# Mutating a nanobody against a DUF1828 protein

The surface this nanobody covers joins two kinds of terrain: an extended loop near the target's N-terminus, and neighboring helices where hydrophobic side chains lie among charged ones. The target is a DUF1828 domain-containing protein from Companilactobacillus mishanensis, possibly just one domain of it.

Target sequence: MDEPEYLVFPFEIKDFGKIKMRLIRNKGMVTLSDEGKVQMYVKNNDISQSVISHFLEKYKVKQHGKELFVIVPENELKMAKDRLLQAILGILVN

Starting nanobody: QVQLQESGGGLVQAGDSLRLSCAASGRTSSISAMGWFRQAPGKEREFVAASAEDTYYADSVKGRFTISRNNAKNTVYLQMNSLKPEDTAVYYCVAFVRSGDYDYTSPKGGLYWGQGTQVTVSS

Predicted structure:
Amino acid sequence: MDEPEYLVFPFEIKDFGKIKMRLIRNKGMVTLSDEGKVQMYVKNNDISQSVISHFLEKYKVKQHGKELFVIVPENELKMAKDRLLQAILGILVN
Amino acid sequence: QVQLQESGGGLVQAGDSLRLSCAASGRTSSISAMGWFRQAPGKEREFVAASAEDTYYADSVKGRFTISRNNAKNTVYLQMNSLKPEDTAVYYCVAFVRSGDYDYTSPKGGLYWGQGTQVTVSS
């Protein structure tokens, strides 16, 4: 892809910025990704990995390396957006 | 720079309704969103709802809670219907401000928080 597609939310947090999700479409599936920003913030702010694990499990968010993401069929994009948003918000405020 | 005043909590029975209010004062022009988090004893603070240009809800409250806003009064409301014991928590009002408007005294996480209001739902 020549242009990355992003979902941008009005939730700005000091030293993190706006919550943004990269949106990737592939053969009827969509991936929403934080591009590793949450784990970078966690490292710099000494947030416990147990807090992260709690919210990832609660909202069914996956992790690969530093990247947090959700993969769903395209017709479930709204649900995926809501799940990833809830996880990110939960992690960043604790 | 932003102060939040919450009201409306209390003790109710399952199935009842409550309405929470939160009025913002101070540098209210810097607010990009207002909303609610809640924290039950022994649990992490969790997102409930937020209002900006759009509205956002946690999965556990969709269809039961409604957030609304009176921009003229810088006040956000949370209408909570069909309350369940699982909704028992301290509910915190929160204000998200644009990143250029934080100061050194901002709480960790860069959000402005209300004092919290207790909501208790008995079975």
């Amino acid at each position: 892809m020549d242009e990355p597609e992003y979902l941008v939310f009005p939730f700005e947090i000091k030293d993190f910025g706006k919550i943004k999700m990269r949106l990737i479409r592939n053969k009827g599936m969509v991936t929403l990704s934080d591009e590793g920003k949450v784990q970078m913030y966690v490292k710099n702010n000494d947030i416990s990995q147990s807090v992260i694990s709690h919210f990832l499990e609660k909202y069914k968010v996956k992790q690969h390396g530093k990247e947090l993401f959700v993969i769903v069929p395209e017709n479930e994009l709204k649900m995926a957006k809501d799940r990833l948003l809830q996880a990110i918000l939960g992690i960043l405020v604790n | 720079q932003v102060q939040l005043q919450e009201s409306g909590g209390g003790l109710v029975q399952a199935g009842d309704s409550l309405r929470l209010s939160c009025a913002a004062s101070g540098r209210t022009s810097s607010i990009s969103a207002m909303g609610w988090f809640r924290q039950a004893p022994g649990k992490e603070r969790e997102f409930v709802a937020a209002s900006a240009e759009d509205t956002y809800y946690a999965d556990s409250v969709k269809g039961r809670f409604t957030i609304s806003r009176n921009n003229a009064k810088n006040t956000v409301y949370l209408q909570m219907n069909s309350l369940k014991p699982e909704d028992t928590a301290v509910y915190y009002c929160v204000a998200f401000v644009r990143s250029g408007d934080y100061d050194y005294t901002s709480p960790k996480g860069g959000l402005y928080w209300g004092q919290g209001t207790q909501v208790t739902v008995s079975s």

Residues are numbered sequentially along each chain, without an antibody numbering scheme. All structures and binding changes here are computed, and none is measured in the lab.

At the start, the nanobody's three variable loops, CDR1 to CDR3, gather around target residues F9 to K14, while its framework and part of CDR2 lie against the helices. Mutations always refer to the nanobody. Each design is built from and compared with the reference, the best design so far.

## A33I

With A33I, the nanobody is predicted to bind much less strongly. A33 in CDR1 rests against target F11. Isoleucine is bulkier and may not fit these surroundings, but the variant yields no reliable complex to inspect. The starting design remains the reference.

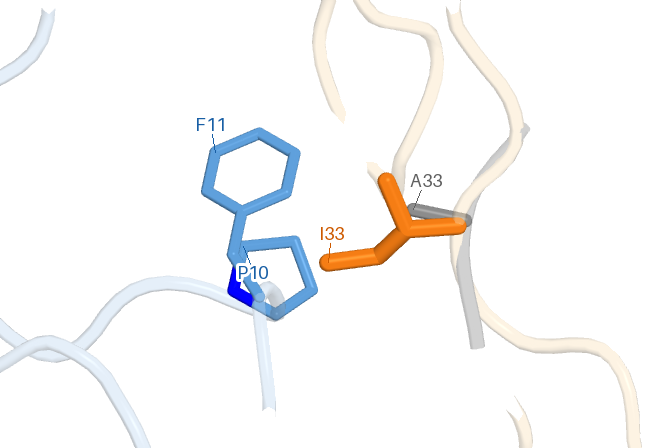
A33I laid onto the earlier design's pose near target P10 and F11, with the old side chain gray, the new one orange and target residues blue. Dashes in these pictures mark polar contacts in a single prediction; the text follows the consensus of the predictions, so the two can differ.

## R98Y

R98Y probably improves binding, according to the prediction. This CDR3 position only grazes target E12, whether it holds a positively charged arginine or a neutral, aromatic tyrosine, so the contacts do not explain the gain. R98Y enters the reference.

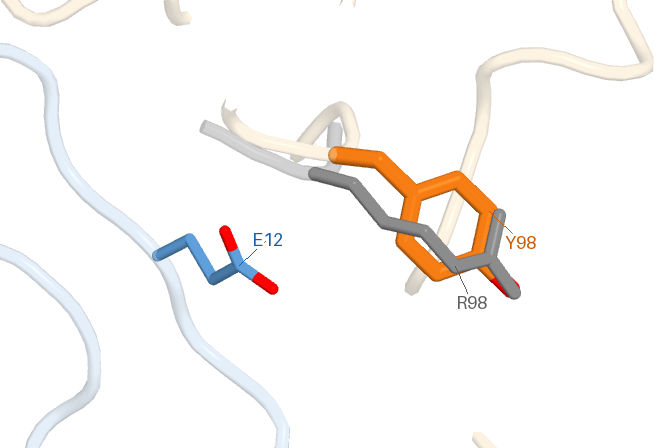
R98Y beside target E12.

## A33I

Judged against the reference that now carries Y98, the A33I variant's predicted hold is far looser. Again, replacing the alanine that touches target F11 leaves no dependable pose to interpret. The mutation is dropped.

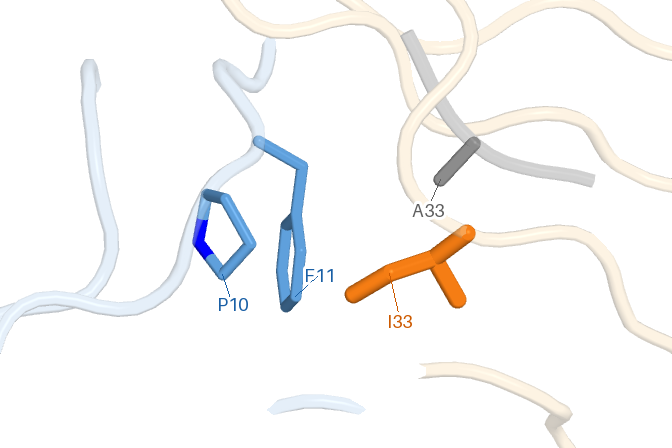
A33I near target P10 and F11.

## K108R

In the model, K108R hurts binding. K108 in CDR3 brushes target N94, and arginine keeps the positive charge while brushing V93 as well. Such faint contacts offer no clear reason for the decline. Lysine stays.

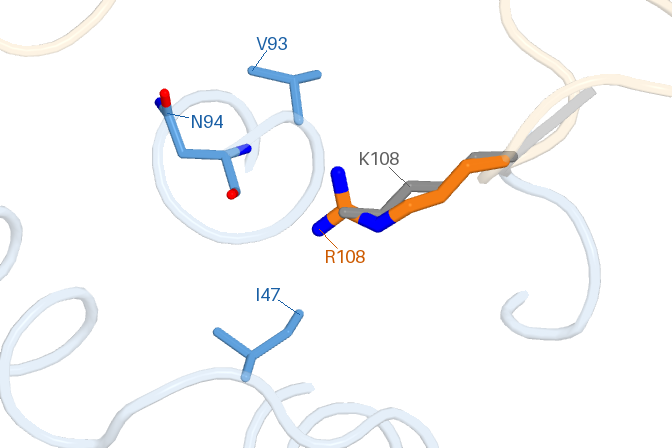
K108R with target I47, V93 and N94.

## A58V, F96W and D103K

The nanobody with A58V, F96W and D103K is predicted to fall far short of the reference. In CDR3, F96 spans target F11 and L89, whereas the larger tryptophan meets F11 and E12. K103 gives up the aspartate's faint contact with target K14.

In CDR2, V58 presses on target Q86, which alanine only skims, and neighboring D59 loses its hydrogen bonding to Q86. Nanobody Y102 also loses its bond to the target's E12 backbone. Any of these changes could contribute, and none of the mutations is kept.

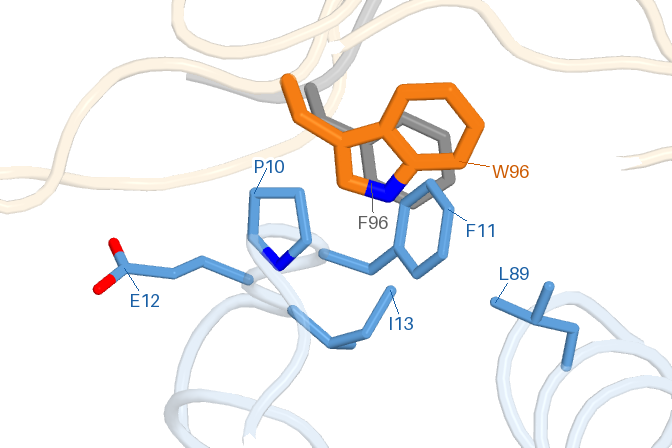
F96W amid target P10, F11, E12, I13 and L89.

## A50V

If A50 becomes valine, the nanobody is expected to bind less strongly. This CDR2 position still touches target F11, but nanobody A33 no longer does. Hydrogen bonds from nanobody S32 to the target's P10 backbone and from D59 to target Q86 also disappear. The branched side chain may be nudging the partners apart, so alanine stays.

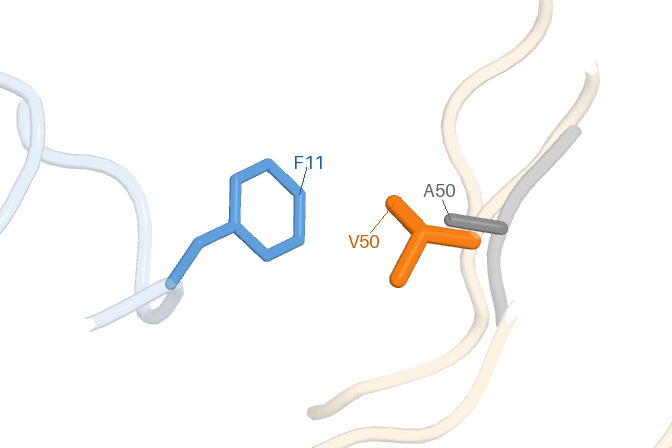
A50V against target F11.

## V97P, Y102W and Y104S

Together, V97P, Y102W and Y104S probably improve binding in the modelled complex. Y102 lies against target I13 and K14 and hydrogen-bonds to the backbone of E12 and K14. Tryptophan gives up those bonds but spreads its broader ring across E12, I13 and K14. Nanobody S99 loses its backbone hydrogen bond to E12.

Position 97 still only grazes E12, and position 104 has no lasting target contact before or after. Wider packing or a proline-stiffened CDR3 could explain the gain, but their shares cannot be separated. All three mutations enter the reference.

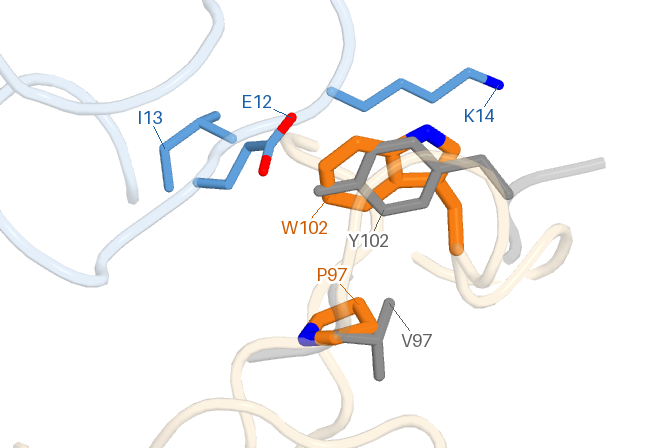
Y102W and V97P along target E12, I13 and K14.

## D59E, F96L and K108R

Against this new reference, the variant with D59E, F96L and K108R has a far looser predicted hold. E59 trades the aspartate's hydrogen bonding with target Q86 for a backbone bond to D82, placing like charges close together. L96 retains target F11 but loses I13 and L89. R108 keeps lysine's contacts with target N94 and adds V93.

Nanobody E44 and F47 gain contacts, but Y56 leaves target F11 and L85, and K62 loses its salt bridge to D82. The interface appears to have shifted, and the set is discarded.

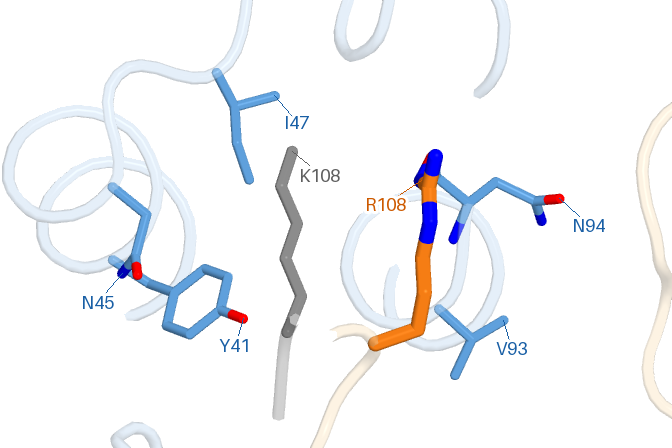
K108R near target Y41, N45, I47, V93 and N94.

## A58P

Evaluated alone, A58P greatly hurts predicted binding. Proline sits closer against target Q86 than alanine does, yet nanobody D59 loses its backbone and side-chain hydrogen bonds to that glutamine. The design containing V58 shows the same loss, suggesting that extra bulk here displaces the neighbor's polar contacts. A58 stays.

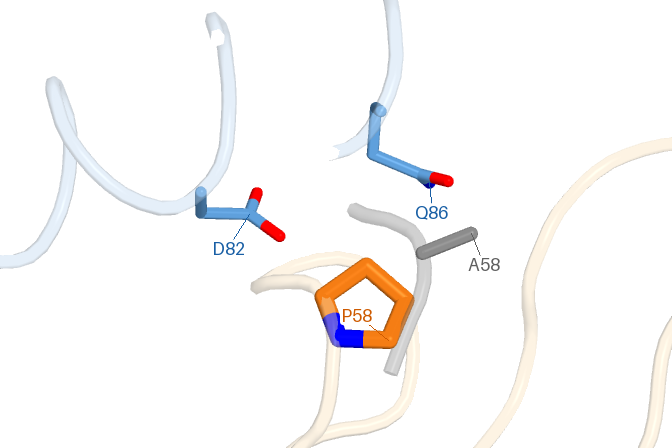
A58P beside target D82 and Q86.

## S32M, A50M and A52Y

The nanobody with S32M, A50M and A52Y badly underperforms the reference in the prediction. M32 touches target P10 but lacks the hydroxyl that lets serine bond to its backbone. M50 and Y52 meet F11 and P10 respectively, as the alanines do.

Nanobody Y56 loses target P10 and F96 loses L89, although F47 gains Q86 and S99 settles against E12. Enlarging three small residues at once plausibly crowds the target loop. None is retained.

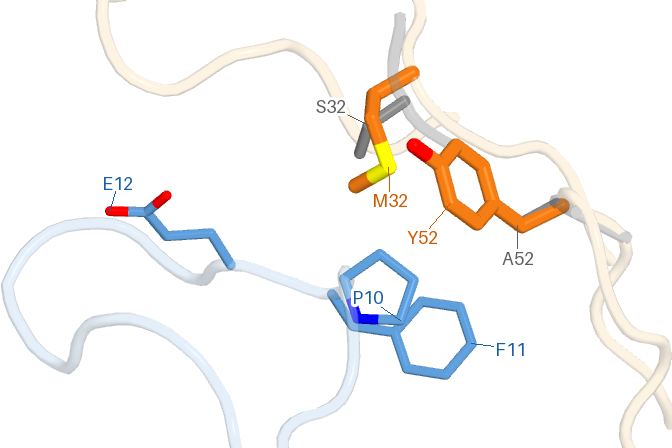
S32M and A52Y around target P10, F11 and E12.

## Y56E, Y57H and S99K

If the nanobody takes Y56E, Y57H and S99K, it is expected to bind much less strongly. Y56 covers a hydrophobic patch of target F9, P10, F11 and L85. Glutamate keeps only F9 and F11, forming a salt bridge with K81 but also approaching the negative D82. Position 57 shifts its glancing contact from target Q86 to D82, and K99 leans on E12 without serine's hydrogen bond.

Nanobody E46 gains a bond to target Y59, while D59 loses its bonding to Q86 and F96 loses L89. The new polar contacts seem insufficient compensation, and the reference stands.

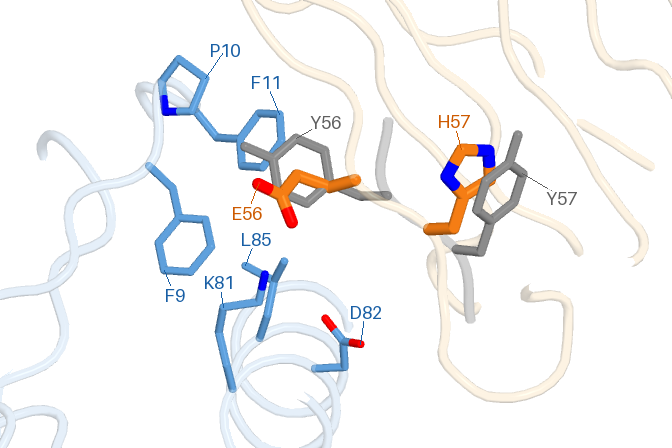
Y56E and Y57H near target F9, P10, F11, K81, D82 and L85.

## K108R

K108R probably makes no real difference to computed binding this time. In the current reference, lysine touches target N94 and hydrogen-bonds to its backbone. Arginine makes equivalent contacts with V93 instead, while nanobody F96 loses target I13. This looks like a roughly even exchange, so lysine stays.

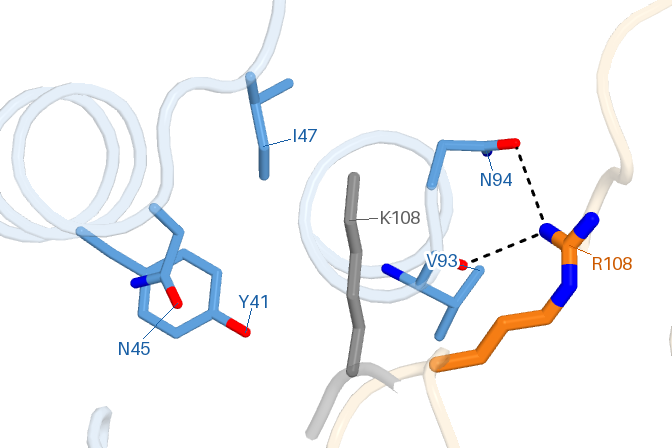
K108R with target Y41, N45, I47, V93 and N94.

## S32M, D59G and G109W

Judged against the reference, the variant with S32M, D59G and G109W has a looser predicted hold. M32 again swaps the hydrogen bond to target P10 for simple contact, and G59 keeps only the backbone bond to Q86.

In CDR3, W109 preserves glycine's backbone pairing with target K14, adds packing on I13, V93 and N94, and bonds to the L92 backbone. However, nanobody A33, F37 and F96 lose target F11, L89 and I13 respectively. A well-connected new residue can come with losses elsewhere, and the set is dropped.

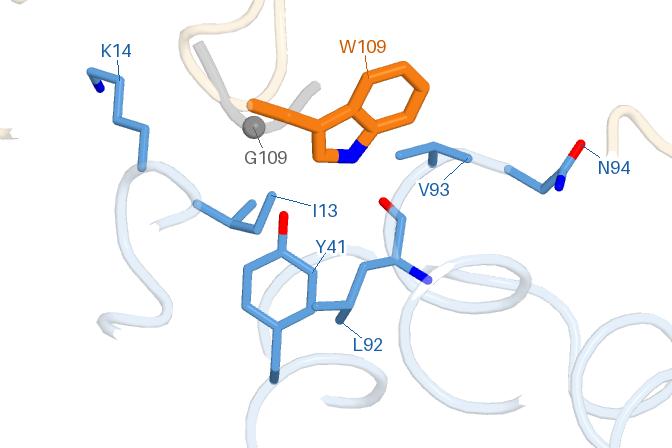
G109W among target I13, K14, Y41, L92, V93 and N94.

## S32Y, P97V and W102S

In combination, S32Y, P97V and W102S greatly hurt modelled binding. Y32 exchanges the bond to target P10 for contact with F11 and a bond to the E12 backbone. V97 loses proline's faint touch on E12, and little S102 abandons tryptophan's whole E12 to K14 patch.

Nanobody A33 also leaves target F11, and F96 leaves I13 and L89. Removing the large ring is a plausible cause, though not an isolated one. The reference is unchanged.

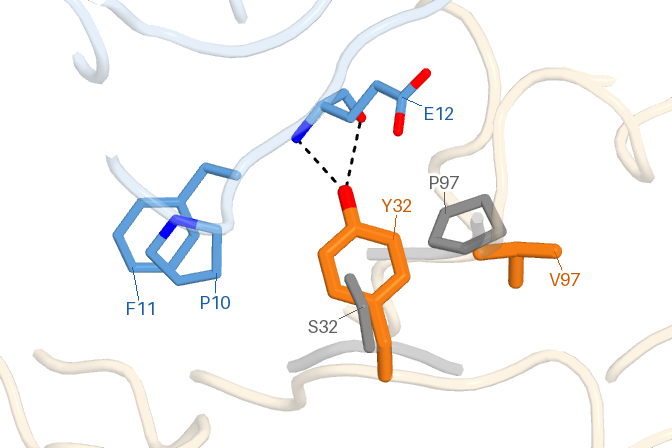
S32Y and P97V near target P10, F11 and E12.

## W102F, G109A and L111F

The nanobody with W102F, G109A and L111F is predicted to underperform the reference. Locally, little is lost. F102 still covers target E12 to K14, A109 keeps the backbone pairing with K14 and adds I13, and F111 extends leucine's contact with I13 to V93. Nanobody S99 also settles against E12.

Yet nanobody A33 loses target F11, and F96 loses I13 and L89. Added bulk at 109 and 111 may reseat CDR3. These mutations are not kept.

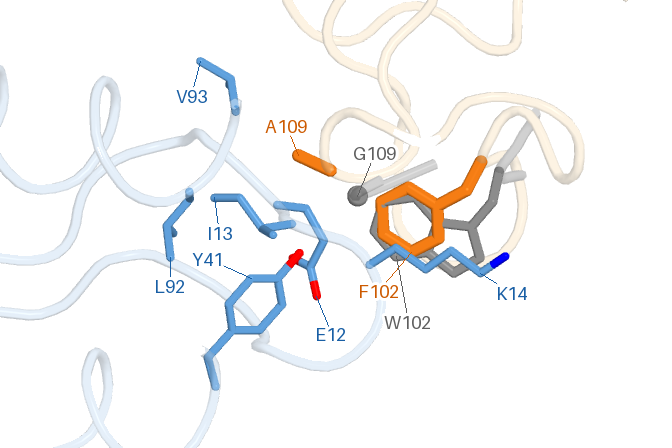
W102F and G109A near target E12, I13, K14, Y41, L92 and V93.

## S99F, G109P and G110S

With S99F, G109P and G110S, the nanobody is expected to bind much less strongly. F99 replaces a hydrogen bond to target E12 with packing on E12 and K14. P109, which has no backbone NH, loses glycine's pairing with K14. S110 skims E12 to K14, where glycine skims only K14.

Nanobody K108 picks up K14, but W102 loses its entire patch, suggesting a rearranged CDR3. The reference stands.

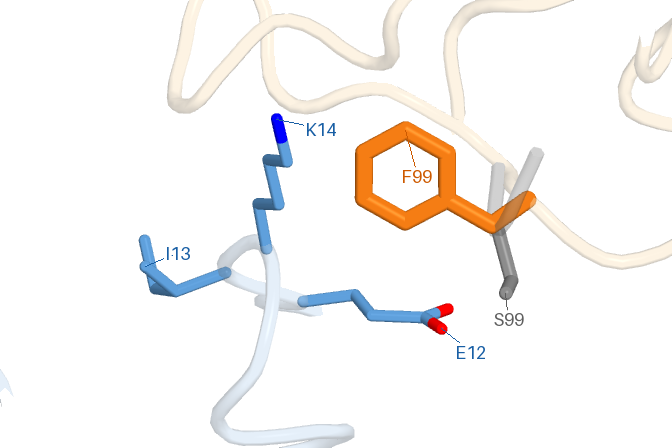
S99F beside target E12, I13 and K14.

## A33I

On the present reference, A33I probably improves binding, as computed. Isoleucine keeps alanine's contact with target F11 and reaches P10, a good hydrophobic match. Nanobody D59 gains packing on target Q86, while F96 loses L89.

This same mutation fares very poorly in the earlier designs. Since its last test, only V97P, Y102W and Y104S have been added, so the altered CDR3 may allow a pose that accommodates it. A33I enters the reference.

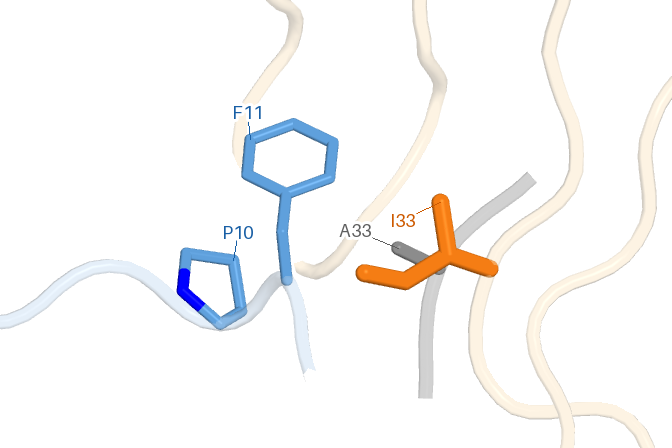
A33I against target P10 and F11.

## A50L, Y56L and G110F

Relative to the reference with I33, the variant with A50L, Y56L and G110F has a far looser predicted hold. It enlarges the alanine beside target F11, removes the ring covering P10, F11 and L85, and adds bulk near K14. No trustworthy pose emerges, so the cause remains unresolved. All three are discarded.

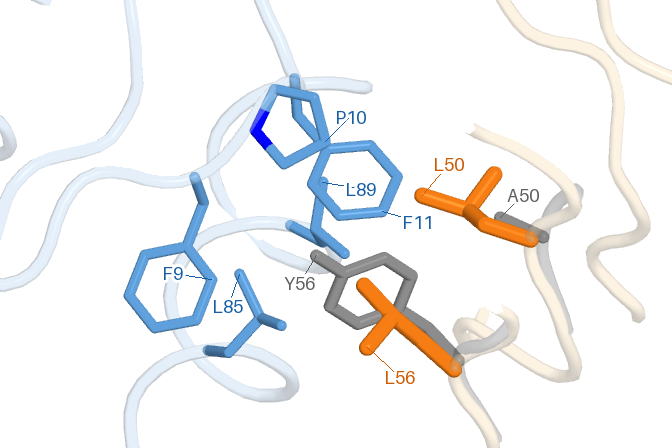
Y56L and A50L laid onto the earlier design's pose near target F9, P10, F11, L85 and L89.

## D59M

D59M neither clearly helps nor hurts predicted binding. Methionine loses aspartate's side-chain hydrogen bond to target Q86 but keeps the backbone one. It also removes the like-charge pairing with target D82 and lies along D82, R83 and Q86. These effects may cancel, and D59 stays.

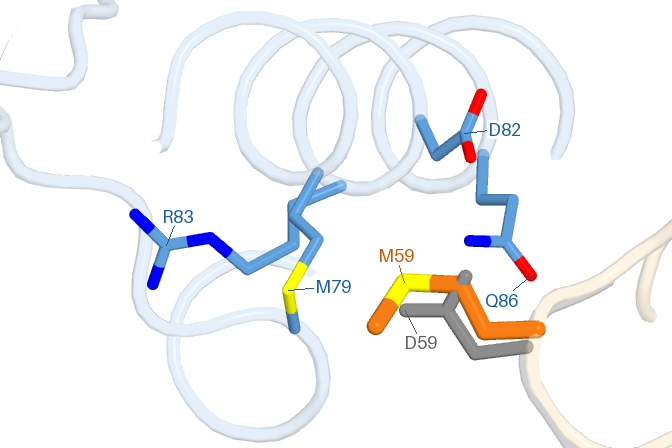
D59M with target M79, D82, R83 and Q86.

## The resulting design

The best design carries A33I, V97P, R98Y, Y102W and Y104S. It is predicted to bind far better than the starting nanobody, with a confidently modelled interface.

Final nanobody: QVQLQESGGGLVQAGDSLRLSCAASGRTSSISIMGWFRQAPGKEREFVAASAEDTYYADSVKGRFTISRNNAKNTVYLQMNSLKPEDTAVYYCVAFPYSGDWDSTSPKGGLYWGQGTQVTVSS

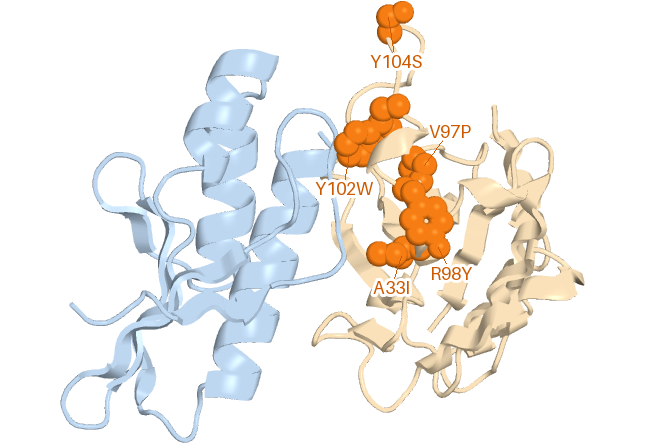
The final complex, with the target pale blue, the nanobody pale orange and side chains that differ from the start as orange spheres.

## What this target wants

The predictions favor close hydrophobic packing around target P10 and F11, with aromatics at nanobody positions 56 and 96 and small residues at 50 and 52. Isoleucine suits position 33, but only in the designs tested with the altered CDR3. Along target E12 to K14, they favor a broad ring at 102 and backbone pairing from G109. Y98 is also favored despite its minimal contact. Several of these preferences come from grouped mutations and remain tentative.

On the helices, nanobody F37, F47 and W113 cover target L89 and V93, while E46 and K62 form salt bridges with target K58 and D82. A backbone hydrogen bond from position 59 to target Q86 appears more important than the aspartate itself.

The predictions argue against enlarging A50 or A58, and against combinations that strip the rings from 56 or 102 or put proline at 109. They favor added contacts mainly when the surrounding interface can accommodate them.